Client: The target is the molybdopterin synthase sulfur carrier subunit from Alphaproteobacteria.

Target sequence: MKIIYFANMKQIIGINEESFELKKEIKVRELIDILKKRNENYSLAFNKSNIQCAVNCKYVDRNFVIKNTDEIAFFPPVTGG

Starting minibinder: GRSRARTVIKIFLYEIEQEQRKTTTTTRATTTEAAEVLLSLLENPSNIKKKKKKIEEIERRLSRRLRKLFKIIISIISQ

Computed backbone of the complex, before any changes:
């Protein structure tokens, strides 16, 4: 699957996007847990309590089930500018 | 809803600024036009069908990253 990072998440993590192989269907929150454990930058980017996501350009919550053919975008909410 | 769409529009504006600082294939005219269309649709979501050709034209001219955000915002407004 493809993972895309927008706004300051791109800057914190250091990449625009990456390929990720899913071996089974998982929830978005399970993917976030995997990504948070990679290193300190991923942990910092995803530990914000309000990270938003969209799957195949459709806004979803963390219970949405993703498969290996999906594309997910992560972006922070912009509060206070 | 509208609050969610406004949030992603702010992200879209942020990404436009980053692309303009790093020499991009997307022109300032295109990004201005896209922002104006999104704000217009936010005020009158029923106009999505009427502006379908304009939306598709903008999508073709946006960079890949901006196009994805644009589609996400349209999806939110149309829900």
């Amino acid at each position: 699957m493809k993972i895309i990072y927008f706004a300051n998440m791109k800057q914190i993590i250091g990449i625009n996007e990456e390929s990720f192989e899913l071996k089974k269907e998982i929830k978005v929150r399970e993917l976030i847990d995997i990504l948070k454990k990679r290193n300190e930058n991923y942990s910092l980017a995803f530990n914000k309590s309000n990270i938003q996501c969209a799957v195949n350009c459709k806004y979803v919550d963390r219970n949405f089930v993703i498969k290996n053919t999906d594309e997910i975008a992560f972006f922070p909410p912009v509060t206070g500018g | 809803g509208r609050s969610r769409a406004r949030t992603v529009i702010k992200i879209f504006l942020y990404e436009i600024e980053q692309e303009q600082r790093k020499t991009t294939t997307t022109t300032r005219a295109t990004t201005t036009e896209a922002a104006e269309v999104l704000l217009s649709l936010l005020e009158n979501p029923s106009n999505i069908k009427k502006k379908k050709k304009k939306i598709e034209e903008i999508e073709r001219r946006l960079s890949r990253r901006l196009r994805k955000l644009f589609k996400i915002i349209i999806s939110i407004i149309s829900q």

Consultant: Every structure and binding effect discussed here is a computed prediction, and none is a measurement.

Client: The first trial changes the binder's L to M at position 69, in helix 4. How does it stack up against the starting design?

Consultant: Roughly level in predicted binding, so the start remains the baseline. Leucine rests against the target's F6, and the longer, more flexible methionine reaches F75 as well. Binder R4 also gains a hydrogen bond to target Y59, and binder I11 touches target P76, but these additions bring no clear advantage.

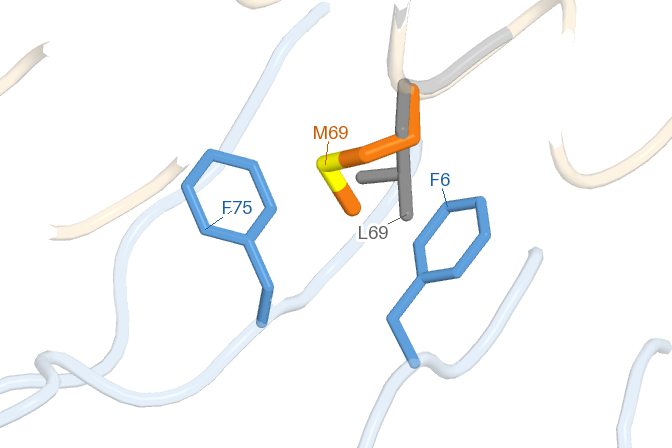
L to M at position 69 beside target F6 and F75, with the old side chain gray, the new one orange and target residues blue. In every panel, a dashed line is a polar contact in that particular model; a bond that most other predictions lack is treated as absent in the text.

Client: Is R to N at position 65, together with I to F at position 76, likely to strengthen binding?

Consultant: No, it probably weakens it greatly, and the pair is dropped. In the baseline, these helix 4 residues touch different patches: R65 hydrogen-bonds to the backbone of target Y5 and N16 and lies against F6, while I76 meets target Y59. The variant has no reliable bound structure. Asparagine may be too short or phenylalanine too bulky, but their effects can't be separated.

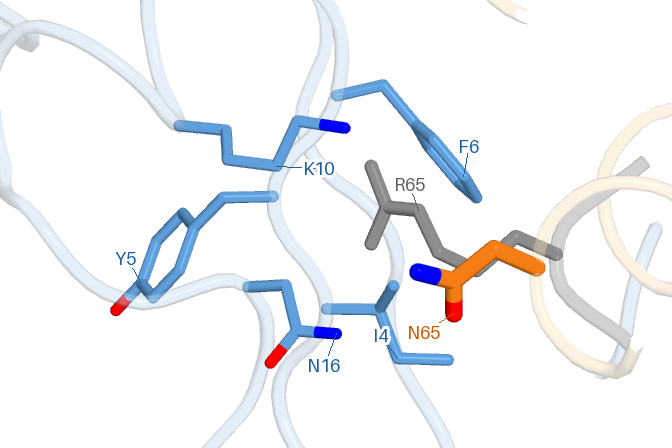
R to N at position 65, with target Y5, F6 and N16.

Client: True or false: R to V at position 65, with K to L at position 68, weakens binding.

Consultant: True, the prediction is weaker, so the baseline stays. Valine keeps the contact with target F6 but cannot make arginine's hydrogen bonds. In helix 4, K68 touches target I4 and C57 and forms a salt bridge with E71, whereas leucine meets only I4 and F6. Both substitutions give up polar interactions, and either could be responsible.

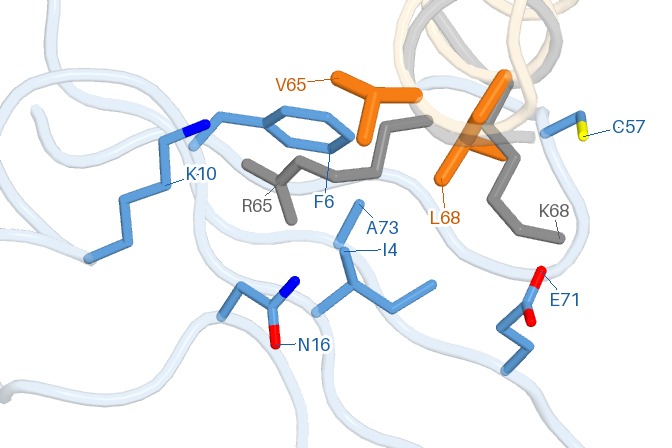
R to V at position 65 and K to L at position 68, with target I4, F6, N16, C57 and E71.

Client: How does I to L at position 72, also in helix 4, compare with the baseline?

Consultant: Far behind it in predicted binding, and it is not kept. Isoleucine sits against target A54 and C57, while the leucine variant can't be placed on the target with confidence. The two side chains are the same size but branch at different carbons, which suggests that this spot is particular about shape.

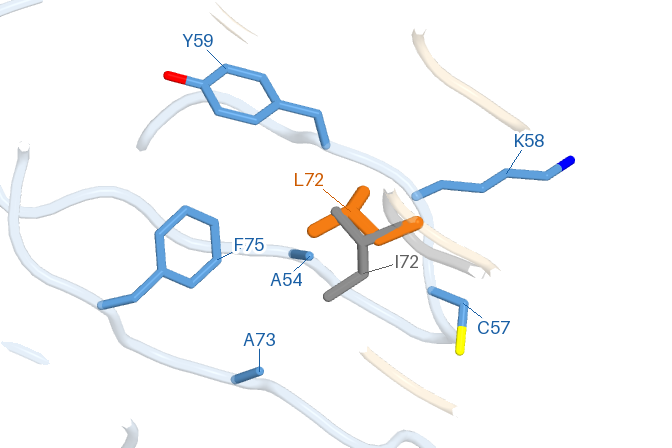
I to L at position 72, with target A54, C57 and F75.

Client: Is L to E at position 69 likely to improve binding?

Consultant: No, it probably weakens it severely, so leucine stays. The contact with target F6 is nonpolar, and with glutamate no dependable complex emerges. Since methionine is tolerated, the likely problem is burying a negative charge against an aromatic ring.

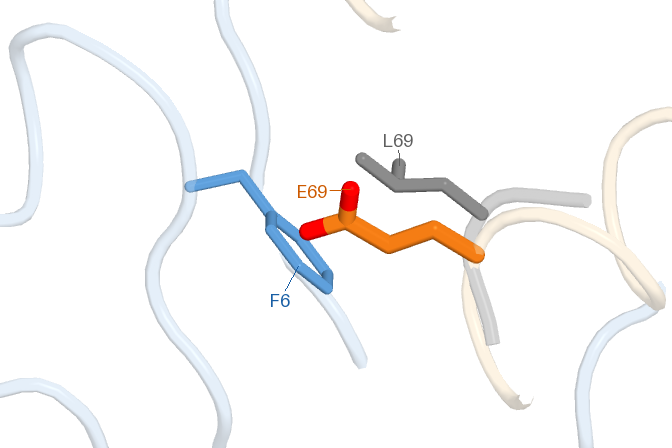
L to E at position 69 near target F6, with the variant laid onto the earlier design's pose.

Client: True or false: K to Q at position 10, in the binder's helix 1, makes it a weaker binder.

Consultant: False, it is predicted to bind more strongly and becomes the baseline. Both lysine and glutamine touch target V78, and binder I11 picks up a contact with target P76. A neutral side chain may be more comfortable beside that hydrophobic loop, though such similar contacts don't settle the reason.

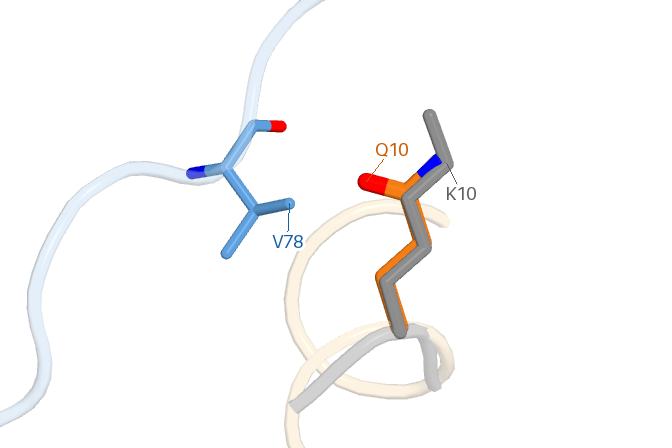
K to Q at binder position 10, beside target V78.

Client: Where does E to I at position 15, in helix 1, stand against the new baseline?

Consultant: Far behind in modelled binding, so it is set aside. Glutamate lies on target F6, hydrogen-bonds to the backbone of A7 and forms a salt bridge with the target's K10. Isoleucine retains only the F6 contact.

Binder R4, V8 and Q10 also lose their packing against target Y59, F75 and V78, respectively. Binder E19 takes over the salt bridge, and binder S75 and Q79 bond to the Y59 backbone, without making up the loss. I infer that E15 helps hold helix 1 in place.

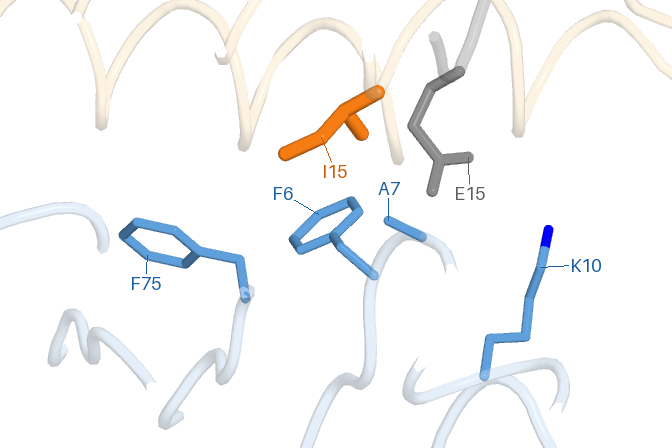
E to I at position 15, with target F6, A7, K10 and F75.

Client: Is T to Q at position 7, in the same helix, likely to strengthen binding?

Consultant: No, it is probably neutral, and threonine stays. Threonine rests on target V78, while the longer glutamine only grazes target Q52, V78 and G81. Its extra reach seems to find no firm partner.

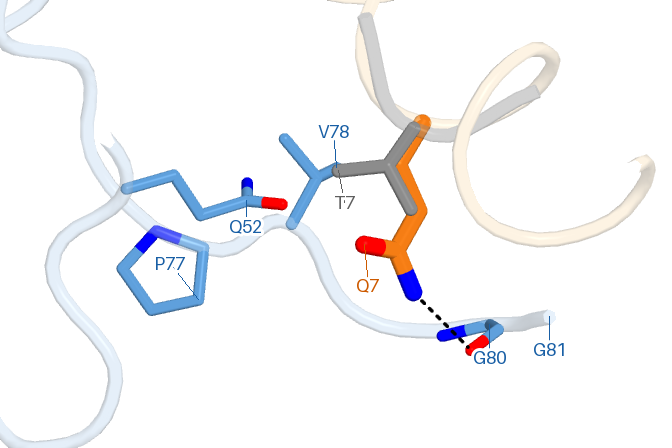
T to Q at position 7, with target Q52, V78 and G81.

Client: True or false: K to I at position 68, with L to M at position 69, weakens binding.

Consultant: False, predicted binding is stronger, and both substitutions enter the baseline. Position 68 trades contacts with target I4 and E71, including the salt bridge, for hydrophobic packing on F6 and C57. Binder R64 now pairs with target E71, perhaps covering for the lost lysine. M69 again adds target F75 to its F6 contact. Methionine alone was neutral on the starting design, which hints at isoleucine or the combination, but isoleucine has not been tried by itself.

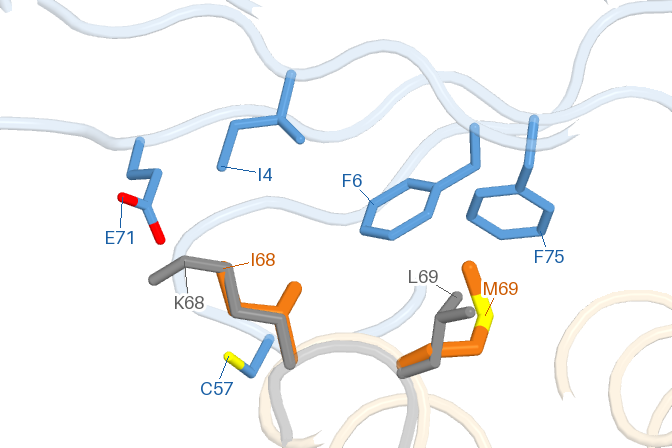
K to I at position 68 and L to M at position 69, with target I4, F6, C57, E71 and F75.

Client: How does Q to N at binder position 10 stack up?

Consultant: Roughly level with the baseline in the prediction, so glutamine is retained. Here glutamine just brushes target V78, and the shorter asparagine just brushes T79. That fits the idea that shedding the original lysine matters more than which neutral amide replaces it.

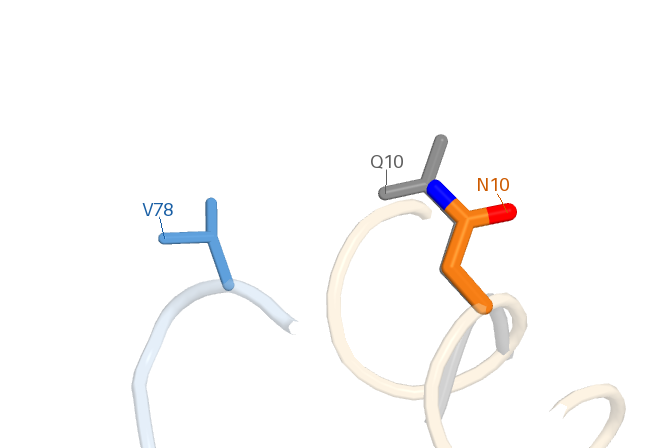
Q to N at binder position 10, near target V78.

Client: On this baseline, is T to Q at position 7 likely to help binding?

Consultant: No, it is probably neutral again and is not adopted. Threonine now touches target P77 and V78, and glutamine keeps only V78. The position appears to accept either polar side chain.

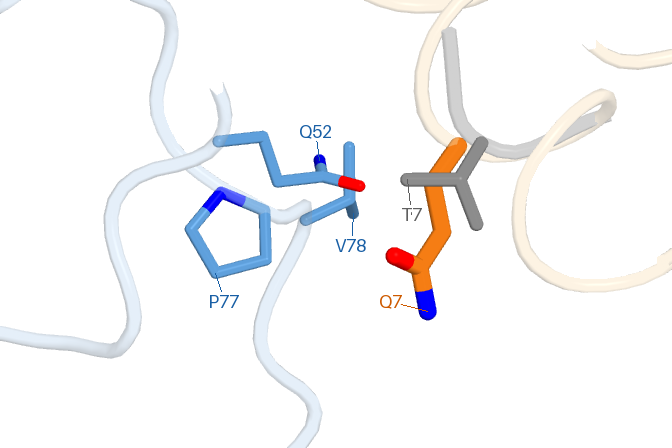
T to Q at position 7, with target Q52, P77 and V78.

Client: True or false: R to Q at position 65 makes a weaker binder.

Consultant: True, it is expected to be weaker, so arginine stays. Glutamine preserves the contact with target F6 and the hydrogen bond to the N16 backbone, but loses the bond to the Y5 backbone. Nearby, binder I68 shifts from target C57 to I4, and binder R64 no longer sits close to the like charge of target K2. Arginine's length and multiple hydrogen-bond donors probably let it span a gap that glutamine can't.

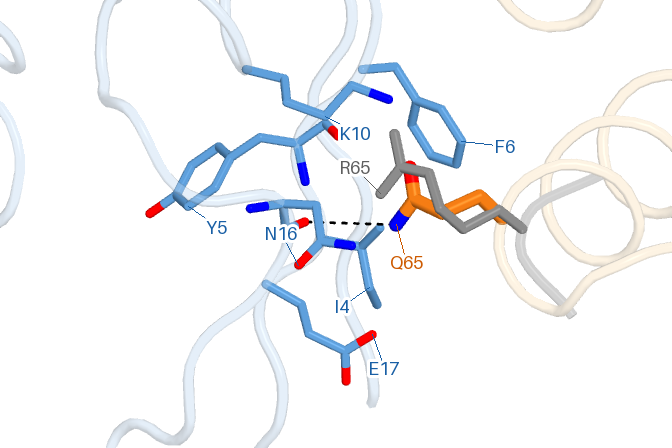
R to Q at position 65, with target Y5, F6 and N16.

Client: How does T to G at position 24, in a binder loop, fare against the baseline?

Consultant: Ahead of it in predicted binding, and glycine is carried forward. Neither residue makes a lasting contact with the target, so the interface doesn't explain the gain. Glycine allows backbone angles that threonine disfavors and might ease the loop, but that is conjecture.

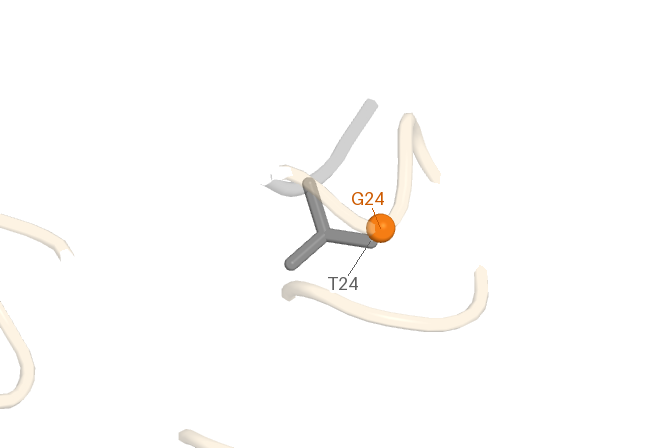
T to G at position 24, with no target residue close enough to be drawn.

Client: Is I to Q at binder position 11, in helix 1, likely to strengthen binding?

Consultant: No, it probably weakens it, and isoleucine is kept. Isoleucine nestles against target F75 and P76. Glutamine still touches P76 but exchanges F75 for A7. A polar amide is presumably a poorer cover for that aromatic ring than a branched hydrocarbon.

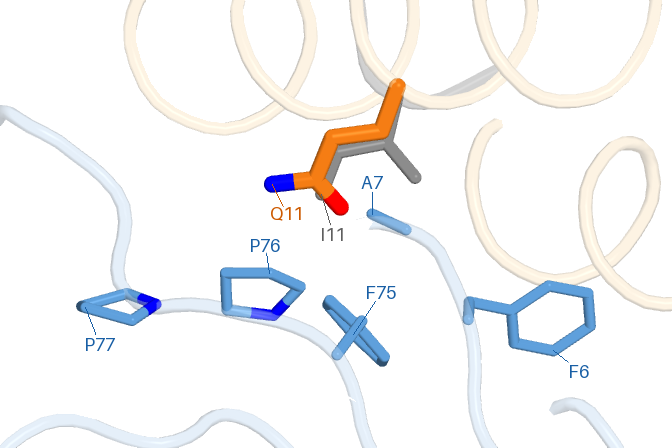
I to Q at binder position 11, with target A7, F75 and P76.

Client: True or false: I to W at position 72 weakens binding.

Consultant: True, it is predicted to be much weaker, so the baseline holds. I72 now fits among target A54, C57 and F75, and the tryptophan variant yields no trustworthy bound arrangement. The large ring may not have room. Together with the leucine result, this suggests that the site needs isoleucine's shape as well as its hydrophobicity.

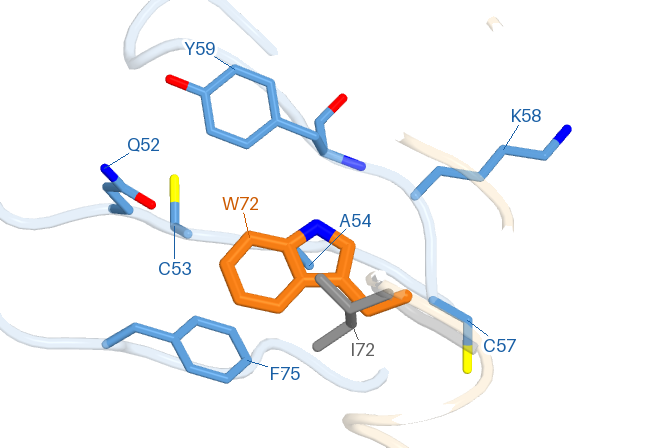
I to W at position 72, with target A54, C57 and F75.

Client: How does R to E at position 65 measure up to the baseline?

Consultant: Behind it in computed binding, and it is dropped. Arginine sits near the target's positive K10, and glutamate turns that repulsion into a salt bridge. It also hydrogen-bonds to target N16, while binder Q10 settles against target V78. However, it loses the Y5 backbone bond and the F6 contact, and approaches the target's negative E17. The new charge pair apparently doesn't repay those costs.

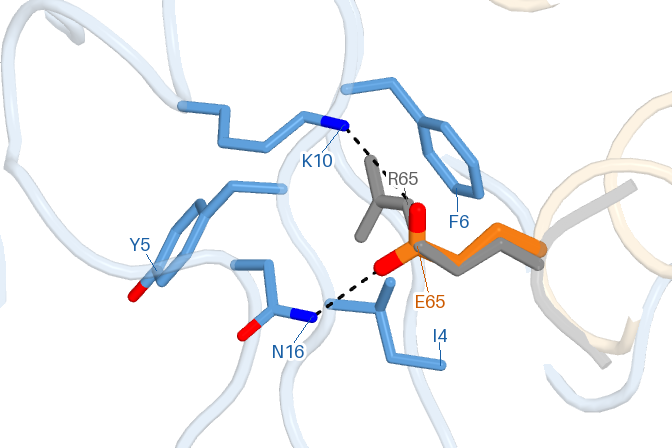
R to E at position 65, with target Y5, F6, K10 and N16.

Client: Is R to L at position 65 likely to strengthen binding?

Consultant: No, it probably weakens it a great deal, so arginine remains. Leucine merely rests against target N16, giving up the backbone hydrogen bonds and the F6 contact. Glutamine and glutamate each keep some hydrogen bonding and suffer less, which suggests that polar bonding is central here.

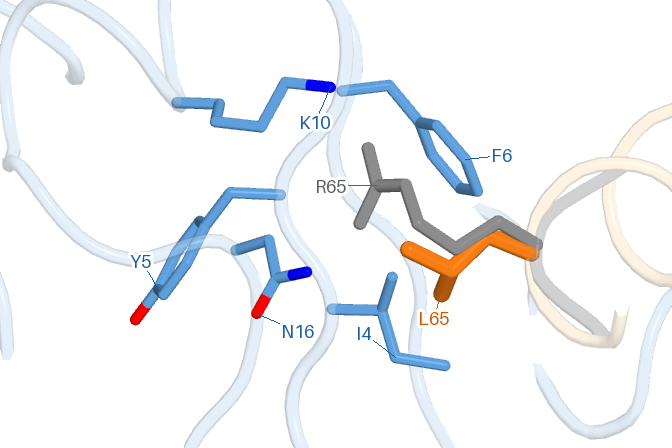
R to L at position 65, with target Y5, F6 and N16.

Client: Which design is best overall?

Consultant: The one carrying K to Q at position 10, T to G at position 24, K to I at position 68 and L to M at position 69. It is predicted to bind far better than the start, with a confidently modelled interface.

Final sequence: GRSRARTVIQIFLYEIEQEQRKTGTTTRATTTEAAEVLLSLLENPSNIKKKKKKIEEIERRLSRRLRIMFKIIISIISQ

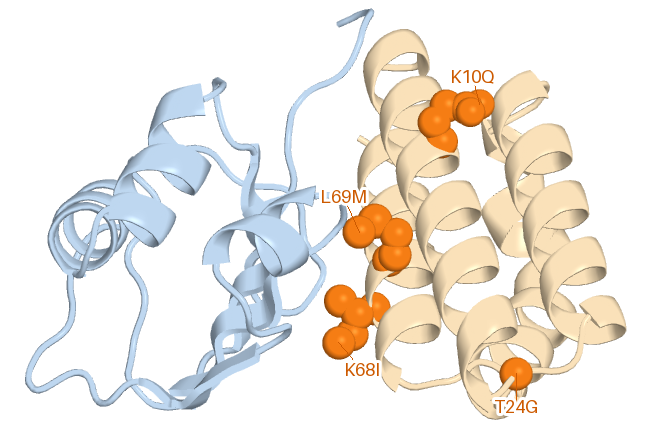
The final complex, with the target pale blue, the binder pale orange and side chains that differ from the start as orange spheres.

Client: What does this target want from a binder?

Consultant: The predictions favor hydrophobic packing from helices 1 and 4, flanked by hydrogen bonds to the target's backbone. For packing, they favor binder I11 on target F75 and P76, binder I72 among target A54, C57 and F75, and leucine or methionine at position 69 on target F6. Isoleucine at 68, against target F6 and C57, does well in company with M69.

For polar anchors, they favor binder E15, which engages the target's A7 backbone and K10, and binder R65, which reaches the target's Y5 and N16 backbone. Binder R64 pairs with target E17 and E71, though it is never varied. Position 7 accepts threonine or glutamine, position 10 prefers a neutral amide to lysine, and loop position 24 favors glycine for unclear reasons.

The predictions argue against glutamine at 11, glutamate at 69, leucine or tryptophan at 72, and replacing either polar anchor, especially with a hydrophobic side chain.